# Mutating a minibinder against a GatB/YqeY domain protein

The binder covers a mostly helical surface on a GatB/YqeY domain-containing protein from Actinomycetes, where arginines and lysines lie among leucines.

Target sequence: MPVRQALRDDLKKALKERDKTATATIRSALAAIANAEAVPVPDDSQALPLGTVGLSSDVERRALDPEDVREILRAEAAERRTALAEYQRAGQQAMAERMRAELQVLARYVEPEEGRPS

Starting binder, 87 residues: NNSKPSKEEEERLIDRFLDLLVDVILGGILSKKGYNFMKQVVKDHPDLAEKLREQLKAIIENAEDDDRPKLEDLLKLFEEIIDEHNQ

A model of the two together, with the target as the first chain:
């Protein structure tokens, strides 16, 4: 089962349950995965006008394997661990709590599968 | 089974509507398939359409700033479809 499908299912659940933190976290994770799938076409990528919305897409899509997705999600978690440490040092308790909650959401998908049968 | 949605069919339609919301949040664009789905739900299941409208309103109320305008555009379009059907 691809992790992307689990993220989409959980996003629907978070929307239905009005879980703001889960919604934002899962949306960011899915966007990161989608961005990684948009592999630029070599000759066209160097000339594209980035200021034009709705560009003709010659970008090839690459299917990510499950480990690629986990690495992307680990990067998302690493960003939040950095932010958490900064908020803790600054004494910003509400933002630190937000980062902890986002990390819990991401942990569902980045946990090593050693403890779960594959 | 064909005249009114079974509970299983209703759940599938709700799930598909939520998929549509996810697509809008992620991409900011409503596909033709998504638009046709909304028209079909309004035509075939108007009571469910009203429930979905209220659910979308509740989701918008709790939406992050980045998501809210996209979902509001979707709600406006869905309400236009409902209004045209109900006239």
């Amino acid at each position: 089962m691809p992790v992307r499908q689990a993220l989409r299912d959980d996003l629907k659940k978070a929307l239905k349950e009005r879980d703001k933190t889960a919604t934002a976290t899962i949306r960011s994770a899915l966007a990161a995965i989608a961005n990684a799938e948009a592999v630029p076409v070599p000759d066209d990528s160097q000339a594209l006008p980035l200021g034009t919305v709705g560009l003709s897409s010659d970008v090839e899509r690459r299917a990510l394997d499950p480990e690629d997705v986990r690495e992307i999600l680990r990067a998302e978690a690493a960003e939040r661990r950095t932010a958490l440490a900064e908020y803790q040092r600054a004494g910003q308790q509400a933002m630190a709590e937000r980062m902890r909650a986002e990390l819990q959401v991401l942990a569902r998908y980045v946990e090593p599968e050693e403890g779960r049968p594959s | 089974n064909n005249s009114k949605p079974s509970k299983e069919e209703e759940e599938r339609l709700i799930d598909r509507f939520l998929d549509l919301l996810v697509d809008v949040i992620l991409g900011g664009i409503l596909s033709k398939k998504g638009y046709n789905f909304m028209k079909q739900v309004v035509k075939d299941h108007p009571d469910l359409a009203e429930k979905l409208r209220e659910q979308l309103k509740a989701i918008i109320e709790n939406a992050e700033d980045d998501d809210r305008p996209k979902l509001e555009d979707l709600l406006k379009l869905f309400e236009e479809i409902i209004d045209e059907h109900n006239q």

Every structure and outcome here reflects a prediction model's reading of the interface, not an experiment. Each step mutates the binder and is compared with the baseline, the best design so far.

## Step 1

With alanine in place of Val22, isoleucine of Asp23, valine of Ile25 and phenylalanine of Ala58, the modelled interface deteriorates sharply. No reliable pose emerges. Helix 1 may suffer from shrinking its contacts with target Leu11 and Leu15 while giving up a salt bridge to target Arg8.

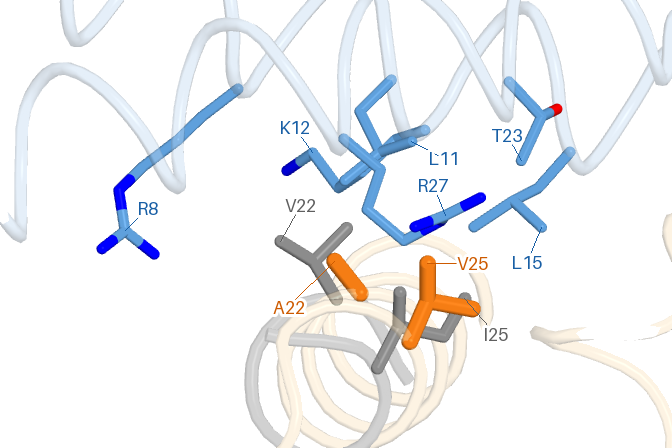
Alanine at 22 and valine at 25 (orange, old side chains gray) near target Leu11 and Leu15 (blue). These views use one predicted model apiece and draw its polar contacts as dashes; the text goes by what most predictions agree on, which may be fewer bonds.

## Step 2

Glutamine in place of Asp19 and tyrosines in place of Asp23, Ile25 and Asn62 make binding far less likely, by the model. The binder cannot be placed with confidence, perhaps because both acids that paired with target Arg8 are gone.

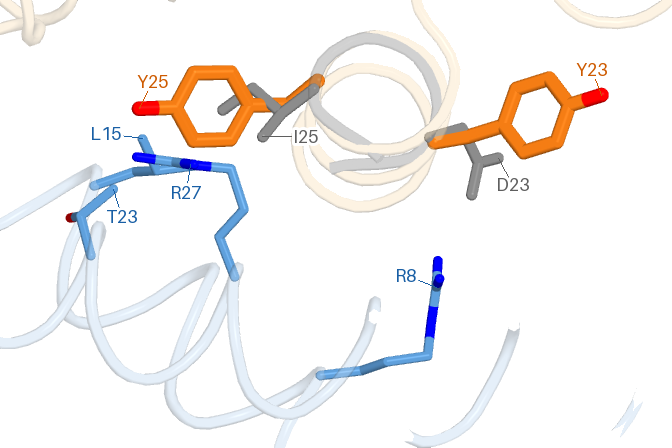
Tyrosines at 23 and 25, overlaid on the earlier pose, near target Arg8 and Arg27.

## Step 3

Glutamate in place of Ile14, lysine of Tyr35 and isoleucine of Asn62 improve the modelled interface, and all three enter the baseline. On helix 3, Ile62 gives up a hydrogen bond to the backbone of target Arg18 but still lies against target Arg18 and Lys20, whose hydrocarbon stems may suit it. Positions 14 and 35 make no lasting contact, though their contribution cannot be excluded.

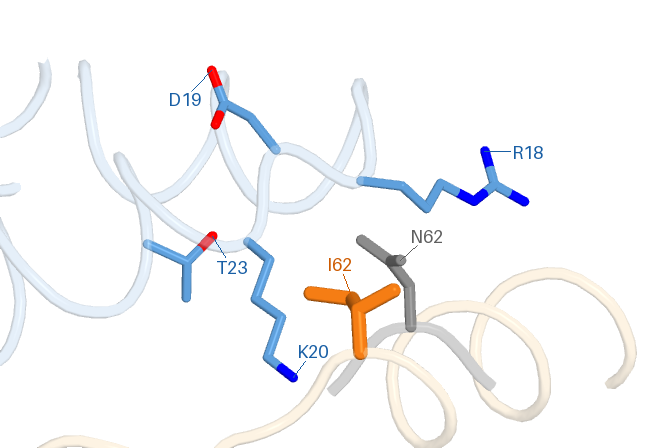
Isoleucine at 62 beside target Arg18, Lys20 and Thr23.

## Step 4

Serine in place of Asp15, arginine of Val22, glycine of Glu64 and phenylalanine of Asp67 are expected to hurt badly. The model finds no convincing arrangement. Acids paired with target Lys12 and Arg27 disappear, and arginine probably fits poorly where valine nestled against target Leu11 and Lys12.

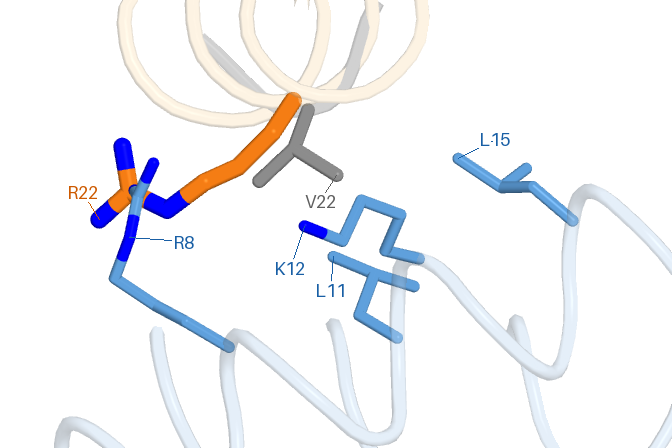
Arginine at 22, overlaid on the earlier pose, near target Leu11 and Lys12.

## Step 5

The variant with methionine in place of Leu18, lysine of Ile59 and asparagine of Asp67 is far inferior by the score. Met18 keeps leucine's partners, but Lys59 only grazes target Leu15, and Asn67 reduces a salt bridge with target Arg27 to a hydrogen bond. Either loss could matter.

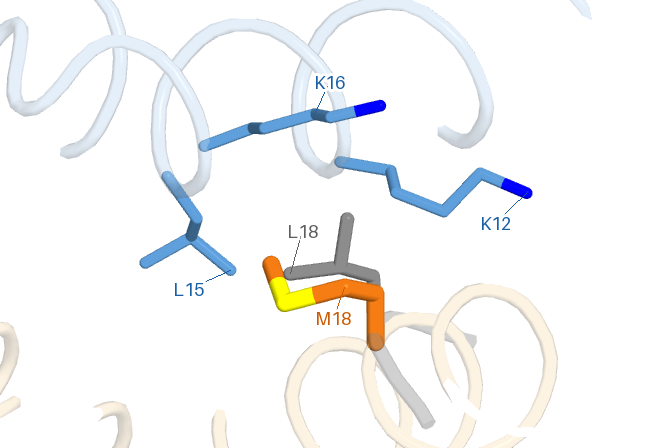
Methionine at 18 beside target Lys12 and Lys16.

## Step 6

Leucine in place of Ile25, glutamate of Leu26, lysine of Ala58 and valine of Ala63 give a design superior by the score, which becomes the baseline. Position 26 leaves target Leu30 to form salt bridges with target Arg4 and Arg8. Leu25 keeps its packing and adds a hydrogen bond from its backbone to target Arg27. Lys58 rests on target Arg18 despite their like charges, and Val63 brushes target Leu15 and Thr23. The new charge pairing is a plausible cause, though no mutation is tested alone.

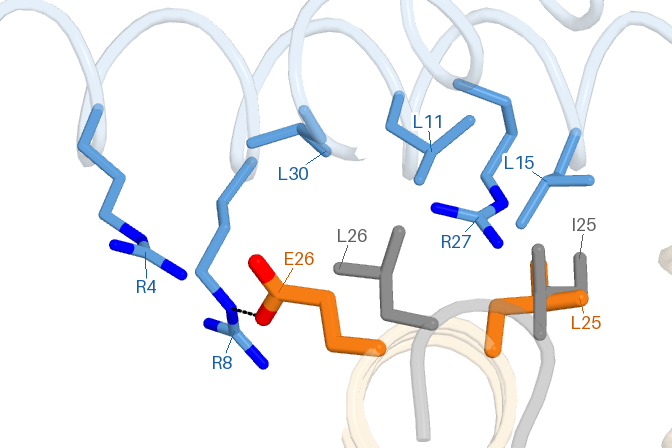
Glutamate at 26 and leucine at 25 near target Arg4, Arg8 and Arg27.

## Step 7

With valine in place of Glu14, isoleucine of Leu18 and phenylalanine of Leu25, the modelled interface deteriorates. Ile18 gains contact with target Leu15, but position 25 loses its hydrogen bond and binder Glu26 its bridge to target Arg4, suggesting a shift in helix 1.

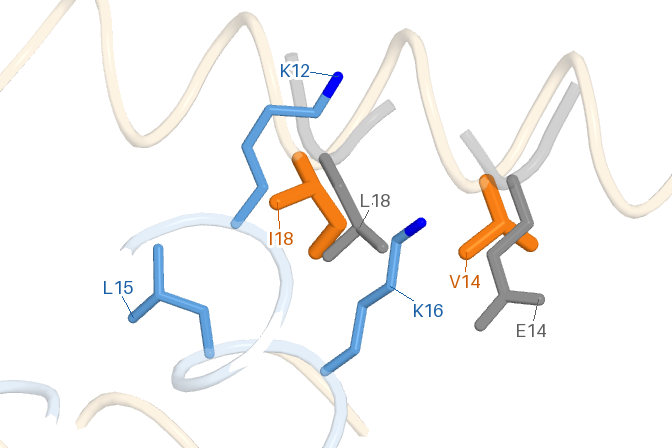
Isoleucine at 18 and valine at 14 near target Lys12, Leu15 and Lys16.

## Step 8

Methionine in place of Leu18, alanine of Leu21, arginine of Glu64 and serine of Asp67 leave the design much less likely to bind, by the model. Arg64 approaches target Arg98, which probably repels it. Ser67 only hydrogen-bonds and packs with target Arg27, although binder Asp66 takes over the salt bridge.

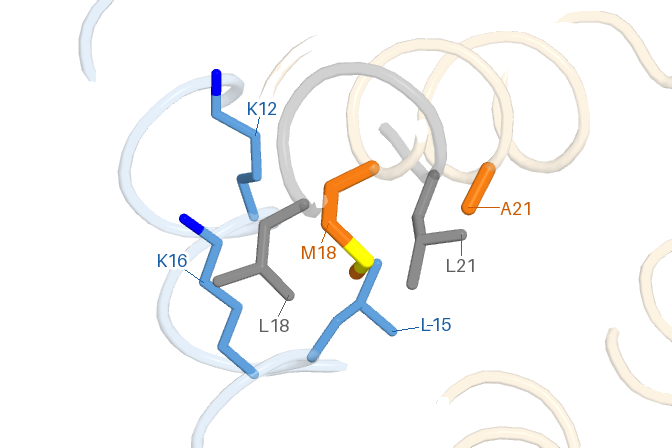
Methionine at 18 and alanine at 21 near target Leu15 and Lys16.

## Step 9

Aspartate in place of Glu14, glutamate of Leu18, isoleucine of Val63 and glutamine of Lys70 are expected to hurt greatly. Position 18 stops packing against target Lys16, and binder Asp19 against target Lys12. Leucine may cover these lysine stems better than an acid does.

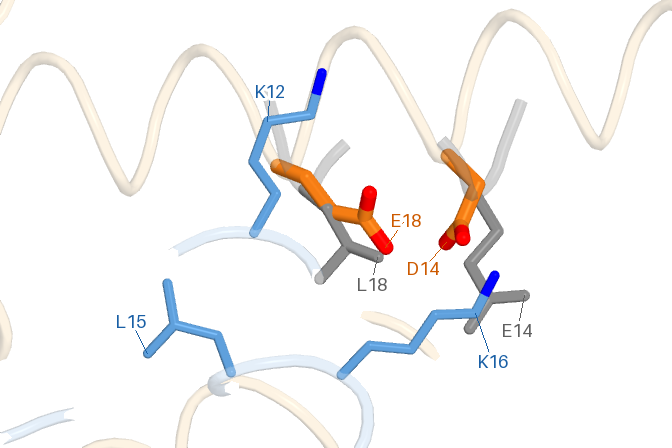
Glutamate at 18 and aspartate at 14 near target Lys12 and Lys16.

## Step 10

Aspartate in place of Glu14, histidine of Leu25 and valine of Ile59 prove far inferior by the score. Asp14 gains a salt bridge to target Lys16, and Val59 still meets target Leu15. The more polar His25 loses that leucine, which may outweigh the gain.

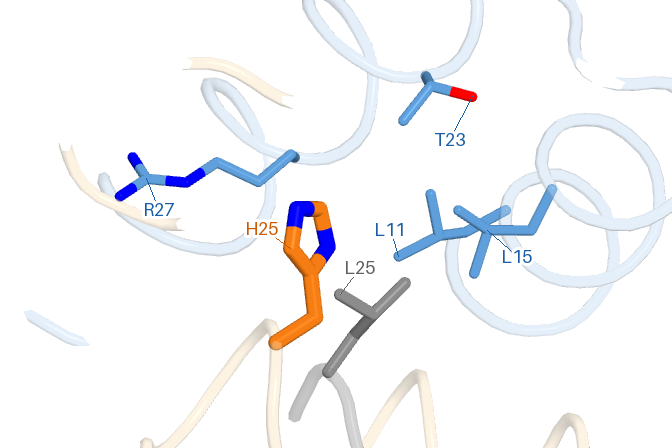
Histidine at 25 near target Leu15 and Arg27.

## Step 11

Leucine in place of Lys58, tyrosine of Ile59 and asparagine of Asp67 leave the score about level, so the baseline stands. Position 67 loses its salt bridge to target Arg27. In possible compensation, Tyr59 spans target Leu15 and Lys16, and the like charge beside target Arg18 is removed.

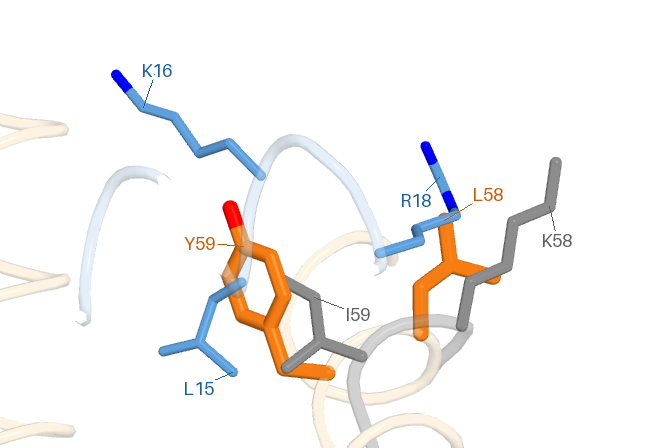
Tyrosine at 59 and leucine at 58 near target Leu15, Lys16 and Arg18.

## Step 12

With methionine in place of Leu18, tyrosine of Leu21, isoleucine of Val22 and alanine of Glu26, the modelled interface deteriorates markedly. Packing at 18 and 22 survives, but Ala26 cannot pair with target Arg4 and Arg8, and binder Leu25 loses its hydrogen bond. New salt bridges elsewhere apparently fall short.

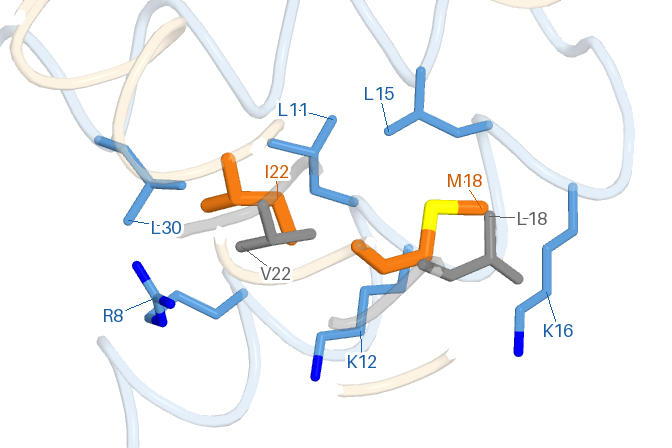
Isoleucine at 22 and methionine at 18 near target Leu11, Lys12 and Leu15.

## Step 13

Tyrosine in place of Leu18, threonine of Asp19, isoleucine of Val22 and serine of Glu64 are expected to make little difference, and are not kept. Tyr18 and Ile22 both reach target Leu15, and the tyrosine hydrogen-bonds to target Arg18. This may offset Thr19 holding target Lys12 by a hydrogen bond instead of a salt bridge.

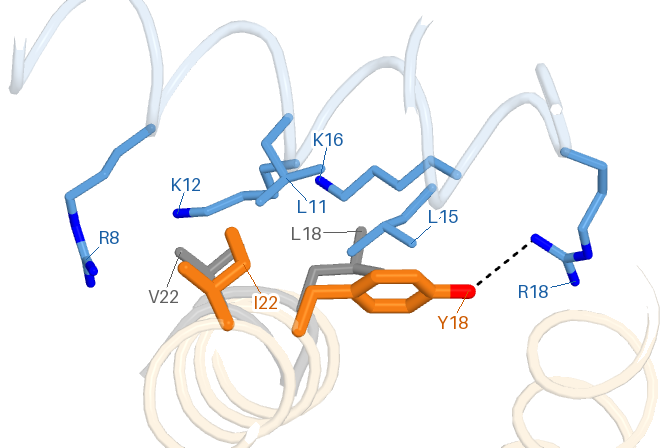
Isoleucine at 22 and tyrosine at 18 near target Lys12, Leu15 and Arg18.

## Step 14

Phenylalanine in place of Glu14 and leucines in place of Ile59 and Asp67 make binding much less likely, by the model. Leu59 retains target Leu15, but Leu67 offers target Arg27 no countercharge. Helix 3 also loses packing with target Arg18 and Thr23, which may add to the cost.

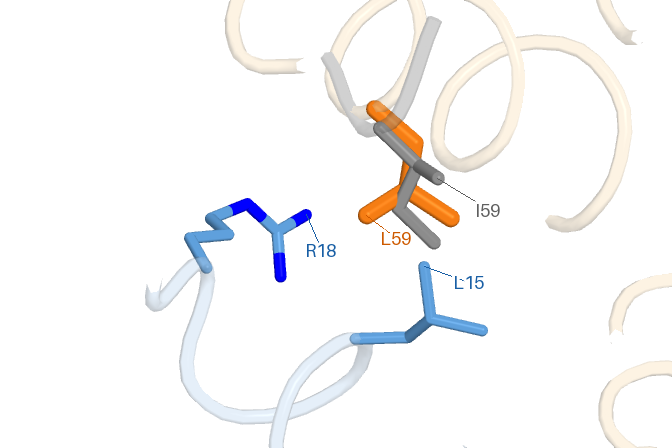
Leucine at 59 near target Leu15 and Arg18.

## Step 15

Phenylalanines in place of Glu14 and Leu25, with histidine in place of Glu26 and arginine of Lys70, are far inferior by the score. Phe25 touches more of the target than leucine does, so the likelier cause is His26 abandoning target Arg4 and Arg8.

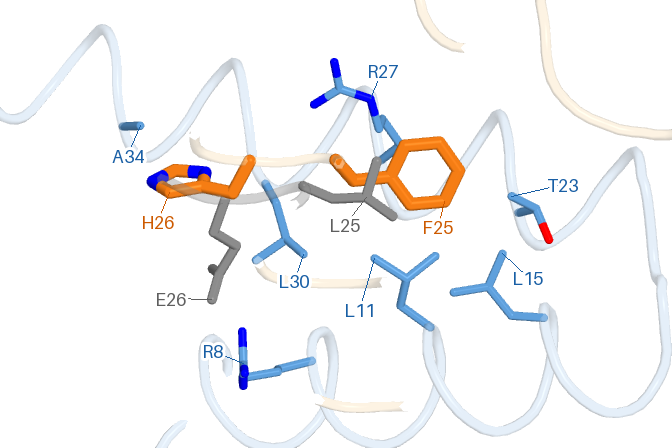
Phenylalanine at 25 and histidine at 26 near target Leu15, Arg27 and Ala34.

## Step 16

Glutamine in place of Leu18, glutamate of Leu25 and aspartate of Glu64 are expected to hurt severely. No dependable pose remains, plausibly because two polar side chains now replace the nonpolar cover around target Leu15.

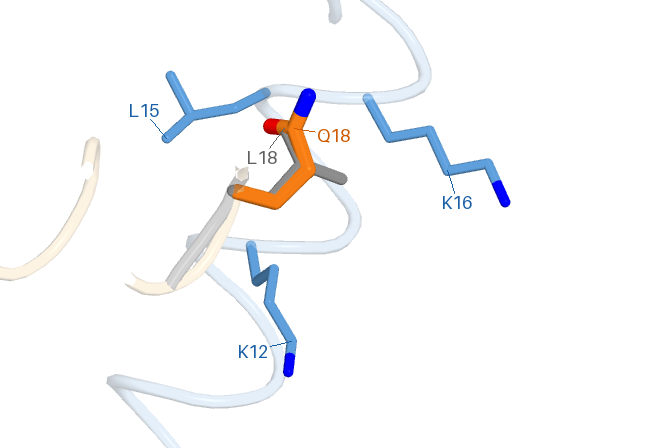
Glutamine at 18, overlaid on the earlier pose, near target Lys12, Leu15 and Lys16.

## Step 17

With aspartates in place of Glu14 and Glu26, and leucine in place of Asp19, the modelled interface deteriorates steeply. The binder sits differently: position 19 moves from target Lys12 to target Arg27, Leu30 and Ala31, and Asp26 pairs with that arginine. The former salt bridges may help align helix 1.

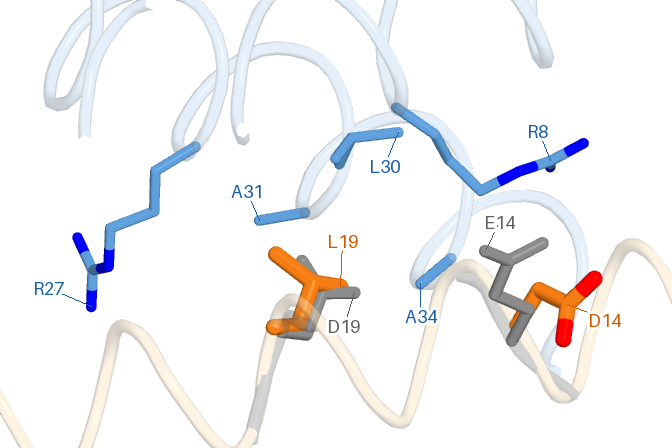
Leucine at 19 and aspartate at 14 near target Arg8, Arg27 and Leu30, with the old binder overlaid on the new pose.

## Step 18

Isoleucines in place of Val22 and Glu64, with histidine in place of Leu25, make binding far less likely, by the model. Histidine again loses target Leu15, and binder Glu26 releases target Arg4. Ile22 reaches the leucine but seemingly cannot compensate.

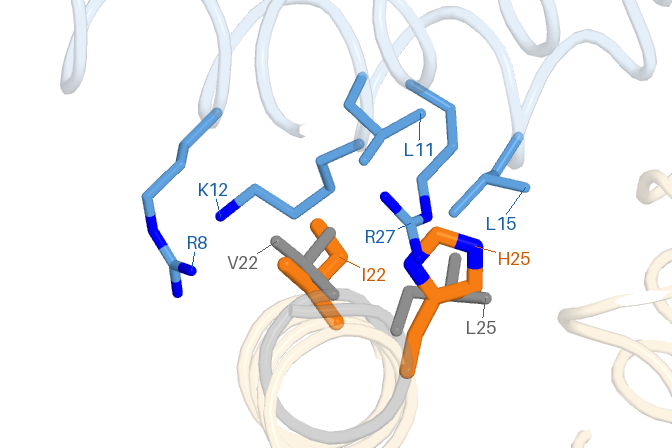
Isoleucine at 22 and histidine at 25 near target Leu11, Leu15 and Arg27.

## Step 19

Tyrosine in place of Asp15, aspartate of Leu18 and tryptophan of Ile62 are inferior by the score. Tyr15 forfeits a salt bridge to target Lys12, Asp18 trades packing for one with target Lys16, and Trp62 gains target Leu15. These mixed changes do not clearly explain the decline.

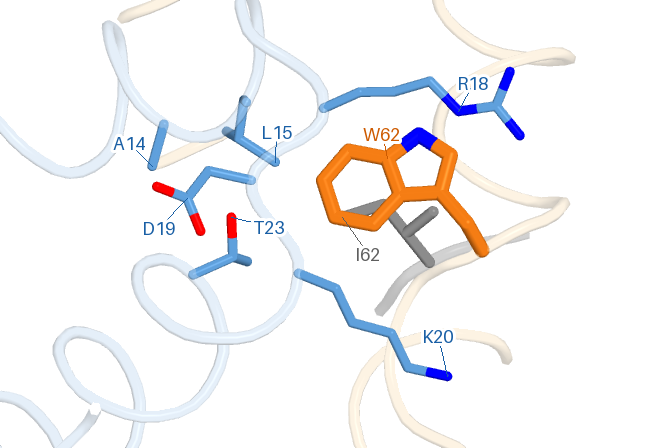
Tryptophan at 62 near target Leu15, Arg18 and Lys20.

## The resulting design

The best design comes from step 6 and is far superior to the start by the score, with a confidently predicted interface. It carries Glu14, Lys35 and Ile62 from step 3, plus Leu25, Glu26, Lys58 and Val63.

Final sequence: NNSKPSKEEEERLEDRFLDLLVDVLEGGILSKKGKNFMKQVVKDHPDLAEKLREQLKKIIEIVEDDDRPKLEDLLKLFEEIIDEHNQ

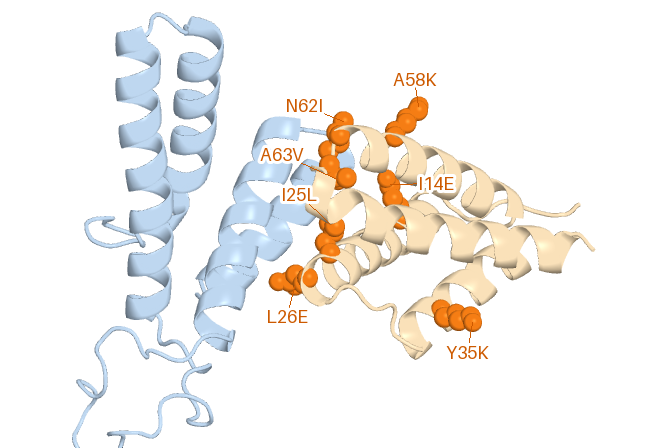
The final complex, with target pale blue, binder pale orange and mutated side chains as orange spheres.

## What this target wants

The predictions favor a nonpolar center edged with acids, though each preference is inferred from grouped mutations. Binder Leu18, Val22, Leu25 and Ile59 cover target Leu11, Leu15 and neighboring side-chain stems, while binder Ile62 lies along target Arg18, Lys20 and Thr23. Tyrosine at 18 or 59 and isoleucine at 22 can be tolerated.

At the edge, the model favors binder Asp15 and Asp19 for target Lys12, binder Asp23 for target Arg8, binder Glu26 for target Arg4 and Arg8, and binder Asp67 for target Arg27. Every variant replacing Glu26 fares much worse, whereas the acids at 19 and 67 appear replaceable when contacts grow elsewhere.

The predictions disfavor charged or strongly polar residues at 18, 22, 25 and 59, arginine at 64, and removing several interface salt bridges at once.